User: How does a binder cover a helical surface that has clustered arginines and acidic side chains right beside a nonpolar patch? The target is an Hpt domain-containing protein from Micrococcaceae, and the binder is a 91-residue minibinder.

Target sequence: MPEEALFDPQIIHTLAANLGNKALAYRFLSDYLDLLPRRKSRIIDALGDRDPEVAMDAILSLKITSAMVGAQDAENRCRILQSLVTQGNLGTAALEATALGNSIDALAADAQQILTFHDLLSPGGG

Starting binder: MKKKLKKRAENFLEEFEVDFGLMKGMLEKLGMGEALKKYVKDYKAAVREIEKIADSGDDDDDSTKRLSRLIERLDKIFEKALKKIRKKAKK

The two are predicted to dock like this:
């Protein structure tokens, strides 16, 4: 289904509303996106190592930054992951972490296209 | 094995320092000086305690629980700052 590849505009709308500044919102979104590959890997690696405490820490890092930028779906998926890890259900947690990773990759790809387009339309002057 | 809690603490702090910087930057850009001062102070206090756990070499259950509570405290500190941002933005 094509809907899974679309950028969620709620993220940029939430940031712009919080910051009162659209250009600044794009800056924070870019910073968030730069963190995603490493944060995804930390979660997956910790679950692969069967280290629930490190997994919880890695999940928290992604959760709080997702909350900051208004990436509510990512935040909610992190809450589900925390619950699975707390229950000791590391097998299901690993599957959900992979699904989260795929969702984040799609989000990042769509958002990077939007960020690139915005930069091209704002040549230095503002 | 040995120093597992140290590695956990150091890895978490490395990642959270980025989150701290992002929140700090938001508070600065919004001119929220009082919230910024409180956030920085509370962050540094919690980090100092986490660093003490990392440097102690302890791996016992009490130290593990204390680290988890400090990480939860950082979560709450971050959440409070974010709520202030959202309250200001919705006016």
């Amino acid at each position: 289904m094509p809907e899974e590849a679309l950028f969620d505009p709620q993220i940029i709308h939430t940031l712009a509303a919080n910051l009162g500044n659209k250009a600044l919102a794009y800056r924070f979104l870019s910073d968030y996106l730069d963190l995603l590959p490493r944060r995804k890997s930390r979660i997956i690696d910790a679950l692969g190592d069967r280290d629930p405490e490190v997994a919880m820490d890695a999940i928290l890092s992604l959760k709080i930054t997702s909350a900051m930028v208004g990436a509510q779906d990512a935040e909610n998926r992190c809450r589900i992951l925390q619950s699975l890890v707390t229950q000791g259900n590391l097998g299901t947690a690993a599957l959900e972490a992979t699904a989260l990773g795929n969702s984040i990759d799609a989000l990042a790809a769509d958002a990077q296209q939007i960020l690139t387009f915005h930069d091209l339309l704002s040549p230095g002057g503002g | 094995m040995k120093k597992k809690l140290k590695k956990r603490a150091e890895n978490f702090l490395e990642e959270f320092e980025v989150d701290f910087g992002l929140m700090k930057g938001m508070l600065e850009k919004l001119g929220m000086g009082e919230a910024l001062k409180k956030y920085v102070k509370d962050y540094k206090a919690a980090v100092r305690e986490i660093e003490k756990i990392a440097d102690s070499g302890d791996d016992d259950d009490d130290s593990t629980k204390r680290l988890s509570r400090l990480i939860e405290r950082l979560d709450k500190i971050f959440e409070k700052a974010l709520k202030k941002i959202r309250k200001k933005a919705k006016k």

Expert: It has to accommodate charges while burying nonpolar surface. The starting design uses helix 1 to reach the target's R38, R39, R42 and D57, while helices 1 and 3 together cover the target's I64 and M68. All structures and outcomes here are computed predictions rather than experimental measurements.

User: What does the first round, E15->R/A89->F in the binder, do?

Expert: It scores far below the start. On helix 1, E15 forms salt bridges with target R38 and R39, while A89 on helix 3 grazes target N18. The variant cannot be placed reliably, so its contacts are unknown. Repulsion between arginines is plausible, but the phenylalanine could also contribute.

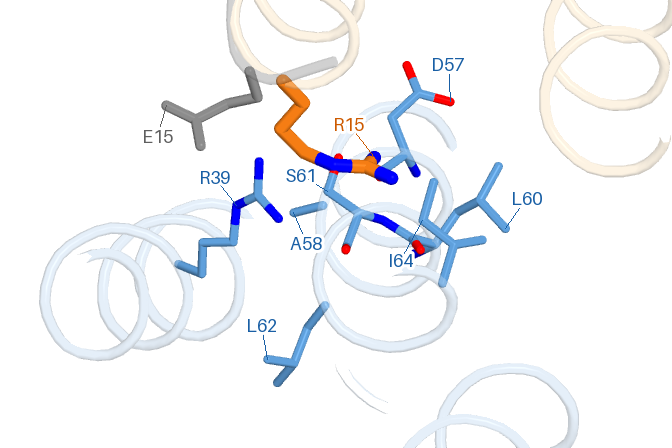
E15->R is laid onto the earlier pose, with the old side chain gray, the new one orange, and target residues including R39, D57 and S61 blue. Each close-up shows one of several predicted models, with close polar atoms joined by dashes; the description keeps to bonds found in a majority of the models.

User: And N11->E/F12->T/L22->M, all on helix 1?

Expert: This outperforms the start in silico and becomes the working design. E11 turns a marginal contact with target R42 into a salt bridge. Where F12 lay against target D57 and L60, T12 hydrogen-bonds to R42 and D57, which seems to suit these charged surroundings. M22 covers target F28 and M68, as leucine did. Binder E15 loses its bridges to target R38 and R39, but the helix gains contacts with target S61. No single replacement can take the credit.

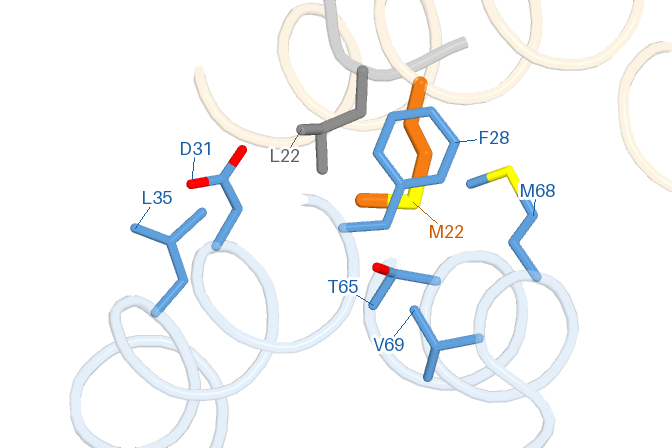
L22->M is shown with target F28, M68 and V69.

User: What about K4->F/R8->H/E11->Q?

Expert: It scores below the working design. These helix 1 positions give up their salt bridges to target D51, D57 and R42, respectively. F4 finds no lasting partner, H8 rests on target V54, and Q11 only brushes R42. Lost charge pairing is the likely cost.

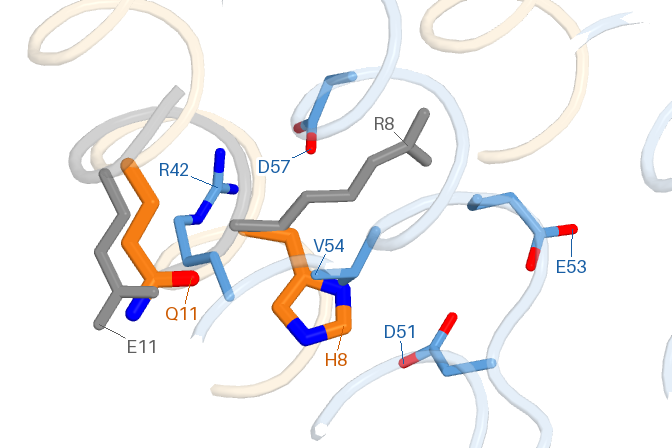
R8->H/E11->Q appears with target R42, V54 and D57.

User: How does E11->N/F78->H/L82->E fare?

Expert: It scores about level, so the working design stays. N11 loses the bridge to target R42. On helix 3, H78 still meets target I64, E82 largely withdraws from target A67 and M68, and nearby E79 loses its salt bridges. The contacts do not explain why this costs so little.

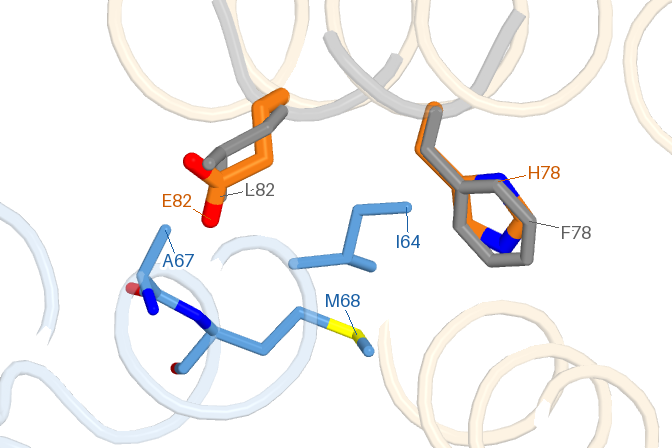
F78->H/L82->E is drawn with target I64, A67 and M68.

User: What happens with K4->R/D19->Y?

Expert: The pair is predicted to destabilize the complex greatly. R4 keeps the bridge to target D51. In the middle of helix 1, D19 bridges to target R39 and hydrogen-bonds to S61; Y19 instead hydrogen-bonds to R39 and spreads over target I64, T65 and M68. Binder E11 and T12 lose their bonds to target R42, suggesting that the ring may displace the helix.

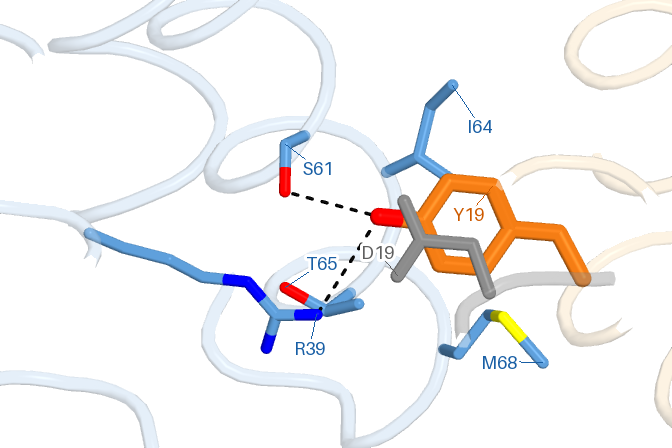
D19->Y is shown among target R39, S61, I64 and M68.

User: And T12->N/E79->Q/L82->V?

Expert: It is inferior by the score. N12 keeps the hydrogen bond to target D57 but not to R42. On helix 3, neutral Q79 gives up salt bridges to target K63 and R79, and the smaller V82 reaches target M68 but no longer A67. Any of these losses could matter.

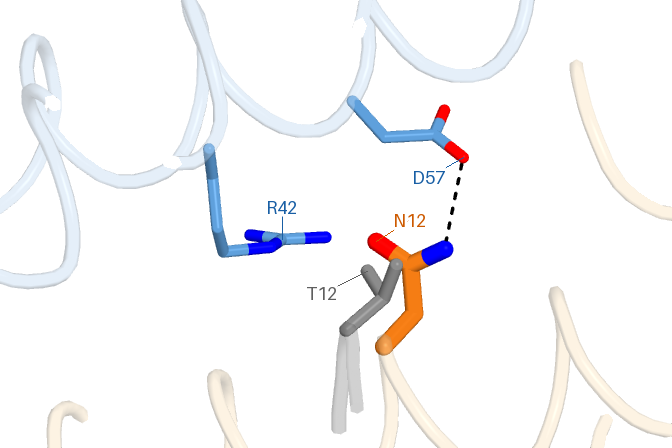
T12->N appears beside target R42 and D57.

User: What comes of R8->M/E15->Y/M22->L?

Expert: It underperforms the working design in silico. M8 lies along target E53, V54 and D57 without arginine's salt bridge, and Y15 touches target R42 without glutamate's. L22 keeps methionine's partners, target F28 and M68. Covering the charged region may be a poor substitute for pairing with it.

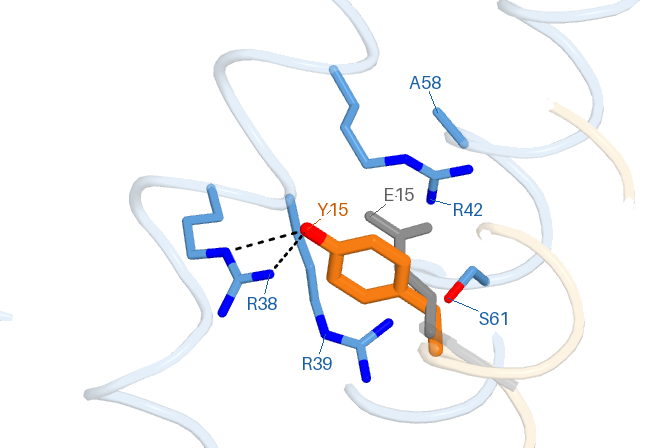
E15->Y is drawn with target R38, R39 and R42.

User: What about K4->R/R8->Y?

Expert: This scores far below the working design. R4 loses the link to target D51. Y8 hydrogen-bonds to the backbone of target E53 but cannot balance the charge of D57, and binder T12 and E15 lose their bonds to target R42. The disturbance appears to spread through the polar network.

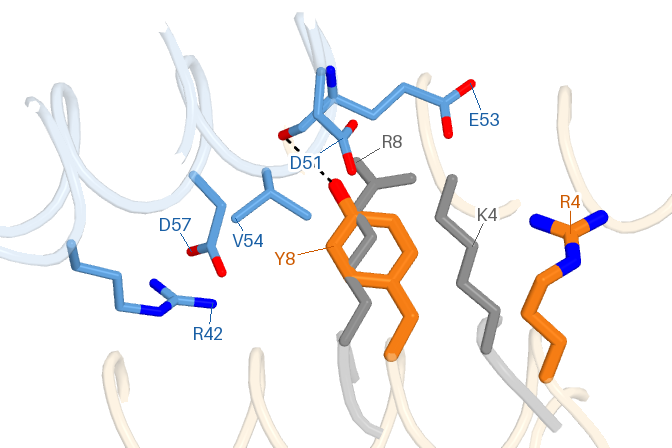
K4->R/R8->Y is shown with target D51, E53 and D57.

User: How does E15->D/D19->N compare?

Expert: The score is essentially unchanged, and the pair is not carried forward. The shorter D15 still bridges to target R42 and adds R38. N19 trades the salt bridge with target R39 for a hydrogen bond and also bonds to the backbone of target S61. Similar polar groups apparently do similar work.

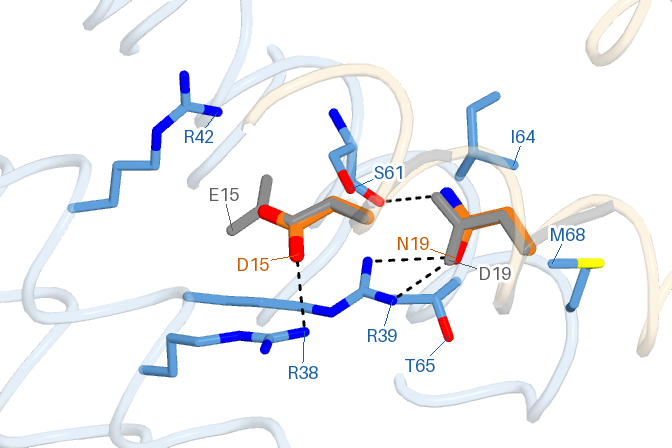
E15->D/D19->N appears with target R38, R39, R42 and S61.

User: And R8->K/M23->Y?

Expert: It is far inferior by the score. In the working design, R8 pairs with target D57 and M23 touches target M68; the variant has no dependable modelled arrangement. Lysine keeps the charge but lacks arginine's broad hydrogen-bonding group, and tyrosine is bulkier and stiffer than methionine. Either could be responsible.

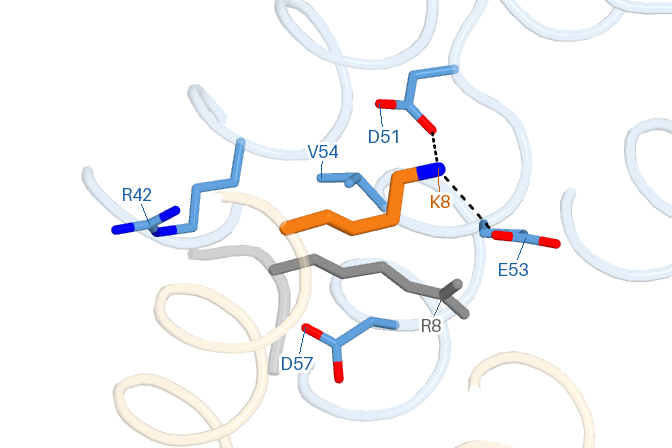
R8->K is drawn with target E53, V54 and D57.

User: What does E15->L/A89->G do?

Expert: It roughly ties the working design, which stays. L15 gives up the bridge to target R42 and leans against target L35, R38 and R39, while G89 loses touch with target N18. Arginine has a nonpolar stem, so packing there may offset the lost charge pair.

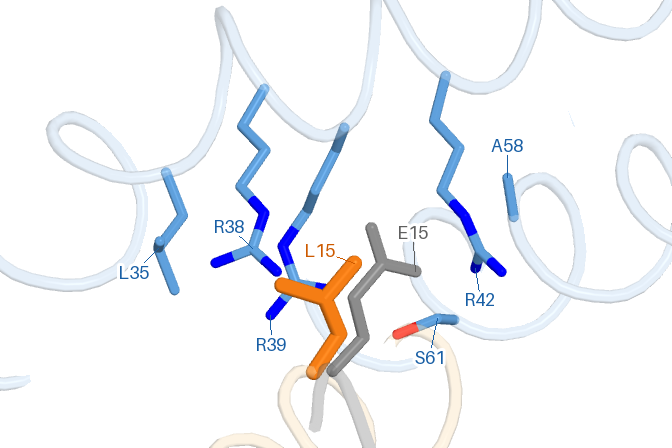
E15->L is shown near target L35, R38 and R39.

User: And E15->M/M26->E?

Expert: Predicted stability is about the same, and neither replacement is kept. Like leucine, M15 exchanges the salt bridge for contact with target L35, R38 and R39. Farther along helix 1, E26 still touches target L19 and M68 but leaves F28. Position 15 seems able to manage without a negative charge.

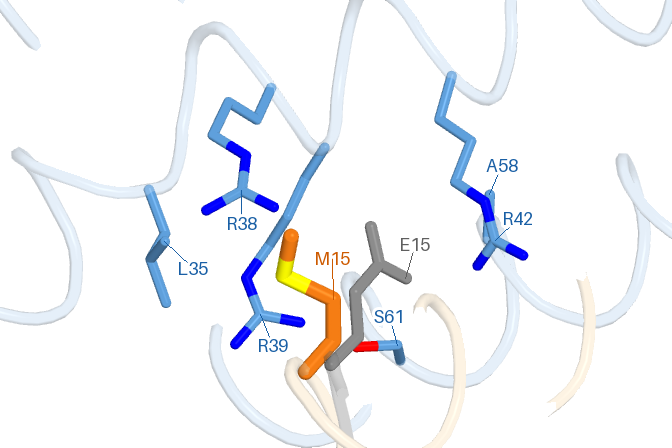
E15->M appears near target L35, R38 and R39.

User: What happens with T12->D/S68->K/I71->N?

Expert: It is predicted to destabilize the complex severely. D12 forms a salt bridge with target R42, but puts a negative charge beside target D57, where threonine offered a hydrogen bond. On helix 3, position 68 still only skims target E53, and 71 still touches D57. Repulsion is a reasonable suspect, though losing isoleucine's nonpolar bulk may also hurt.

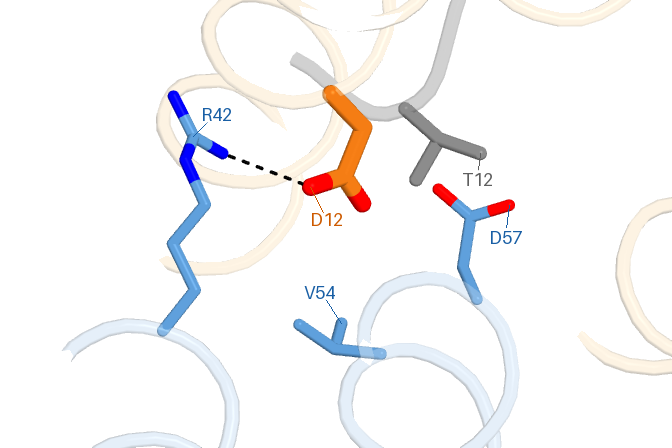
T12->D is drawn with target R42, V54 and D57.

User: What about R8->Q/E11->R/D19->E?

Expert: It underperforms by a wide margin in silico. The original residues bridge to target D57, R42 and R39, respectively, and the variant's placement is too uncertain to read contacts from. Removing D57's positive partner and placing an arginine near R42 could both be unfavorable.

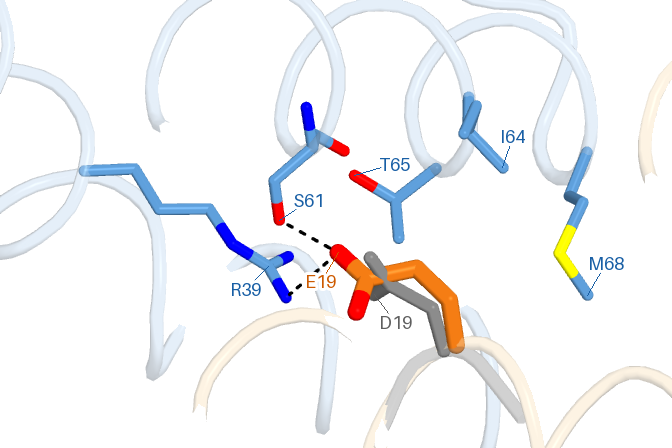
D19->E is shown with target R39, S61 and I64.

User: How does D19->N/A89->M fare?

Expert: It is superior by the score and becomes the working design. N19 replaces the bridge to target R39 with a hydrogen bond, bonds to the backbone of target S61, and sits against I64 and T65. Binder E15 gains a hydrogen bond to S61 too. M89 meets target N18, as alanine did, with a longer side chain. An amide can donate hydrogen bonds that a carboxylate cannot, which may help. However, N19 gave no net gain alongside D15, so the credit remains unresolved.

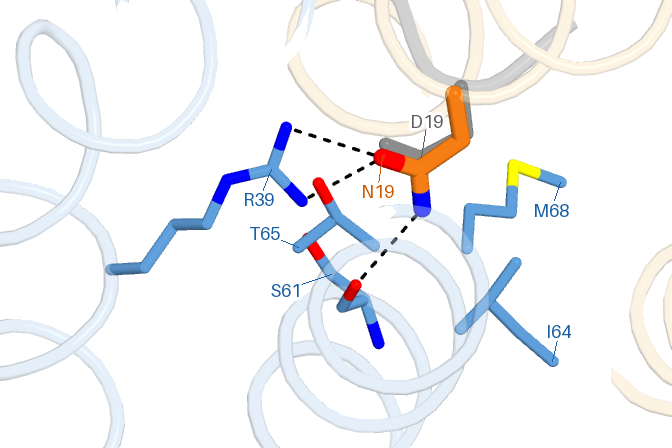
D19->N appears among target R39, S61, I64 and T65.

User: And E11->D/I71->L on that design?

Expert: It scores on a par with it and is not adopted. D11 swaps the bridge to target R42 for a backbone hydrogen bond with target R38, and L71 draws back from target D57. These conservative changes seem tolerated together.

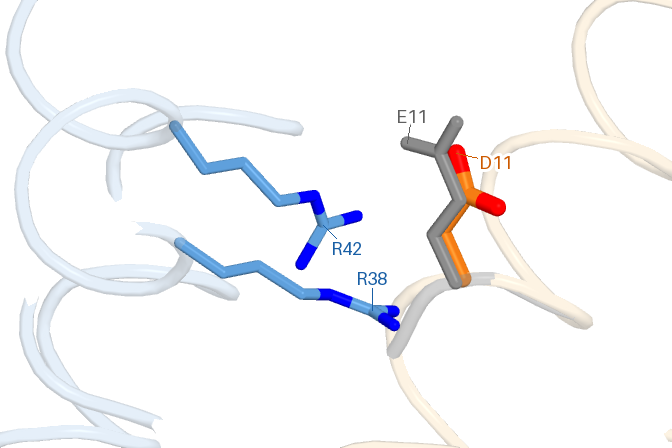
E11->D is drawn beside target R38 and R42.

User: What does R8->F/I71->H do?

Expert: It scores far below the working design. F8 covers target E53, V54 and D57 as arginine does, but loses the bridge to D57 and the backbone hydrogen bond with target R42. H71 still touches D57. Binder T12 and E15 also lose their bonds to R42, again suggesting an interdependent network.

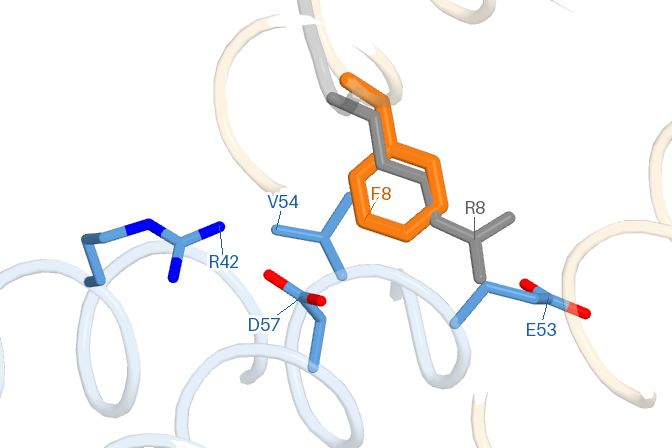
R8->F is shown with target R42, E53, V54 and D57.

User: And R8->H/E79->D/R86->Y?

Expert: This underperforms in silico. H8 loses the bridge to target D57, and the shorter D79 no longer bridges to target K63 or R79. On helix 3, Y86 removes a positive charge near target R79 and hydrogen-bonds to the backbone of target A67, but sacrifices a bridge to target E75. The lost charge pairs probably outweigh that relief.

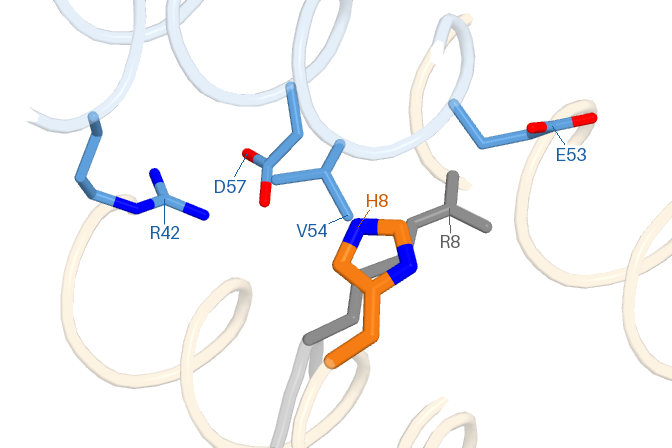
R8->H appears with target R42, E53, V54 and D57.

User: Which design is best overall, and what does this target want?

Expert: The best carries N11->E/F12->T/D19->N/L22->M/A89->M. It scores above the start and has a confidently predicted interface.

Final binder: MKKKLKKRAEETLEEFEVNFGMMKGMLEKLGMGEALKKYVKDYKAAVREIEKIADSGDDDDDSTKRLSRLIERLDKIFEKALKKIRKKMKK

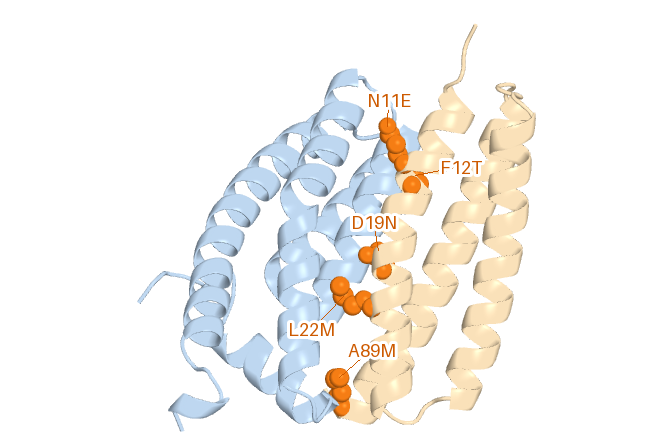
The final complex shows the target in pale blue and the binder in pale orange, with side chains that differ from the start as orange spheres.

The predictions favor a polar network on helix 1: arginine at binder position 8 pairing with target D57, threonine at 12 linking target D57 and R42, and a compact polar residue at 19 meeting target R39 and S61. Every round that replaces R8 scores lower, although each also changes something else. Glutamates at 11 and 15 pair with the target's arginines, but some neutral residues are tolerated there.

Over the nonpolar patch, the favored design sets M22, M23, M26, F78 and L82 against the surface around target F28, I64 and M68, though polar replacements at 26, 78 and 82 appear in variants that hold level. At the edges it keeps K4 near target D51, and acidic D75 and E79 near target K63.

With the caution that replacements come in groups, the predictions argue against arginine at binder positions 11 or 15, aspartate at 12, aromatic rings at 8, 19 or 23, and shortening or neutralizing E79.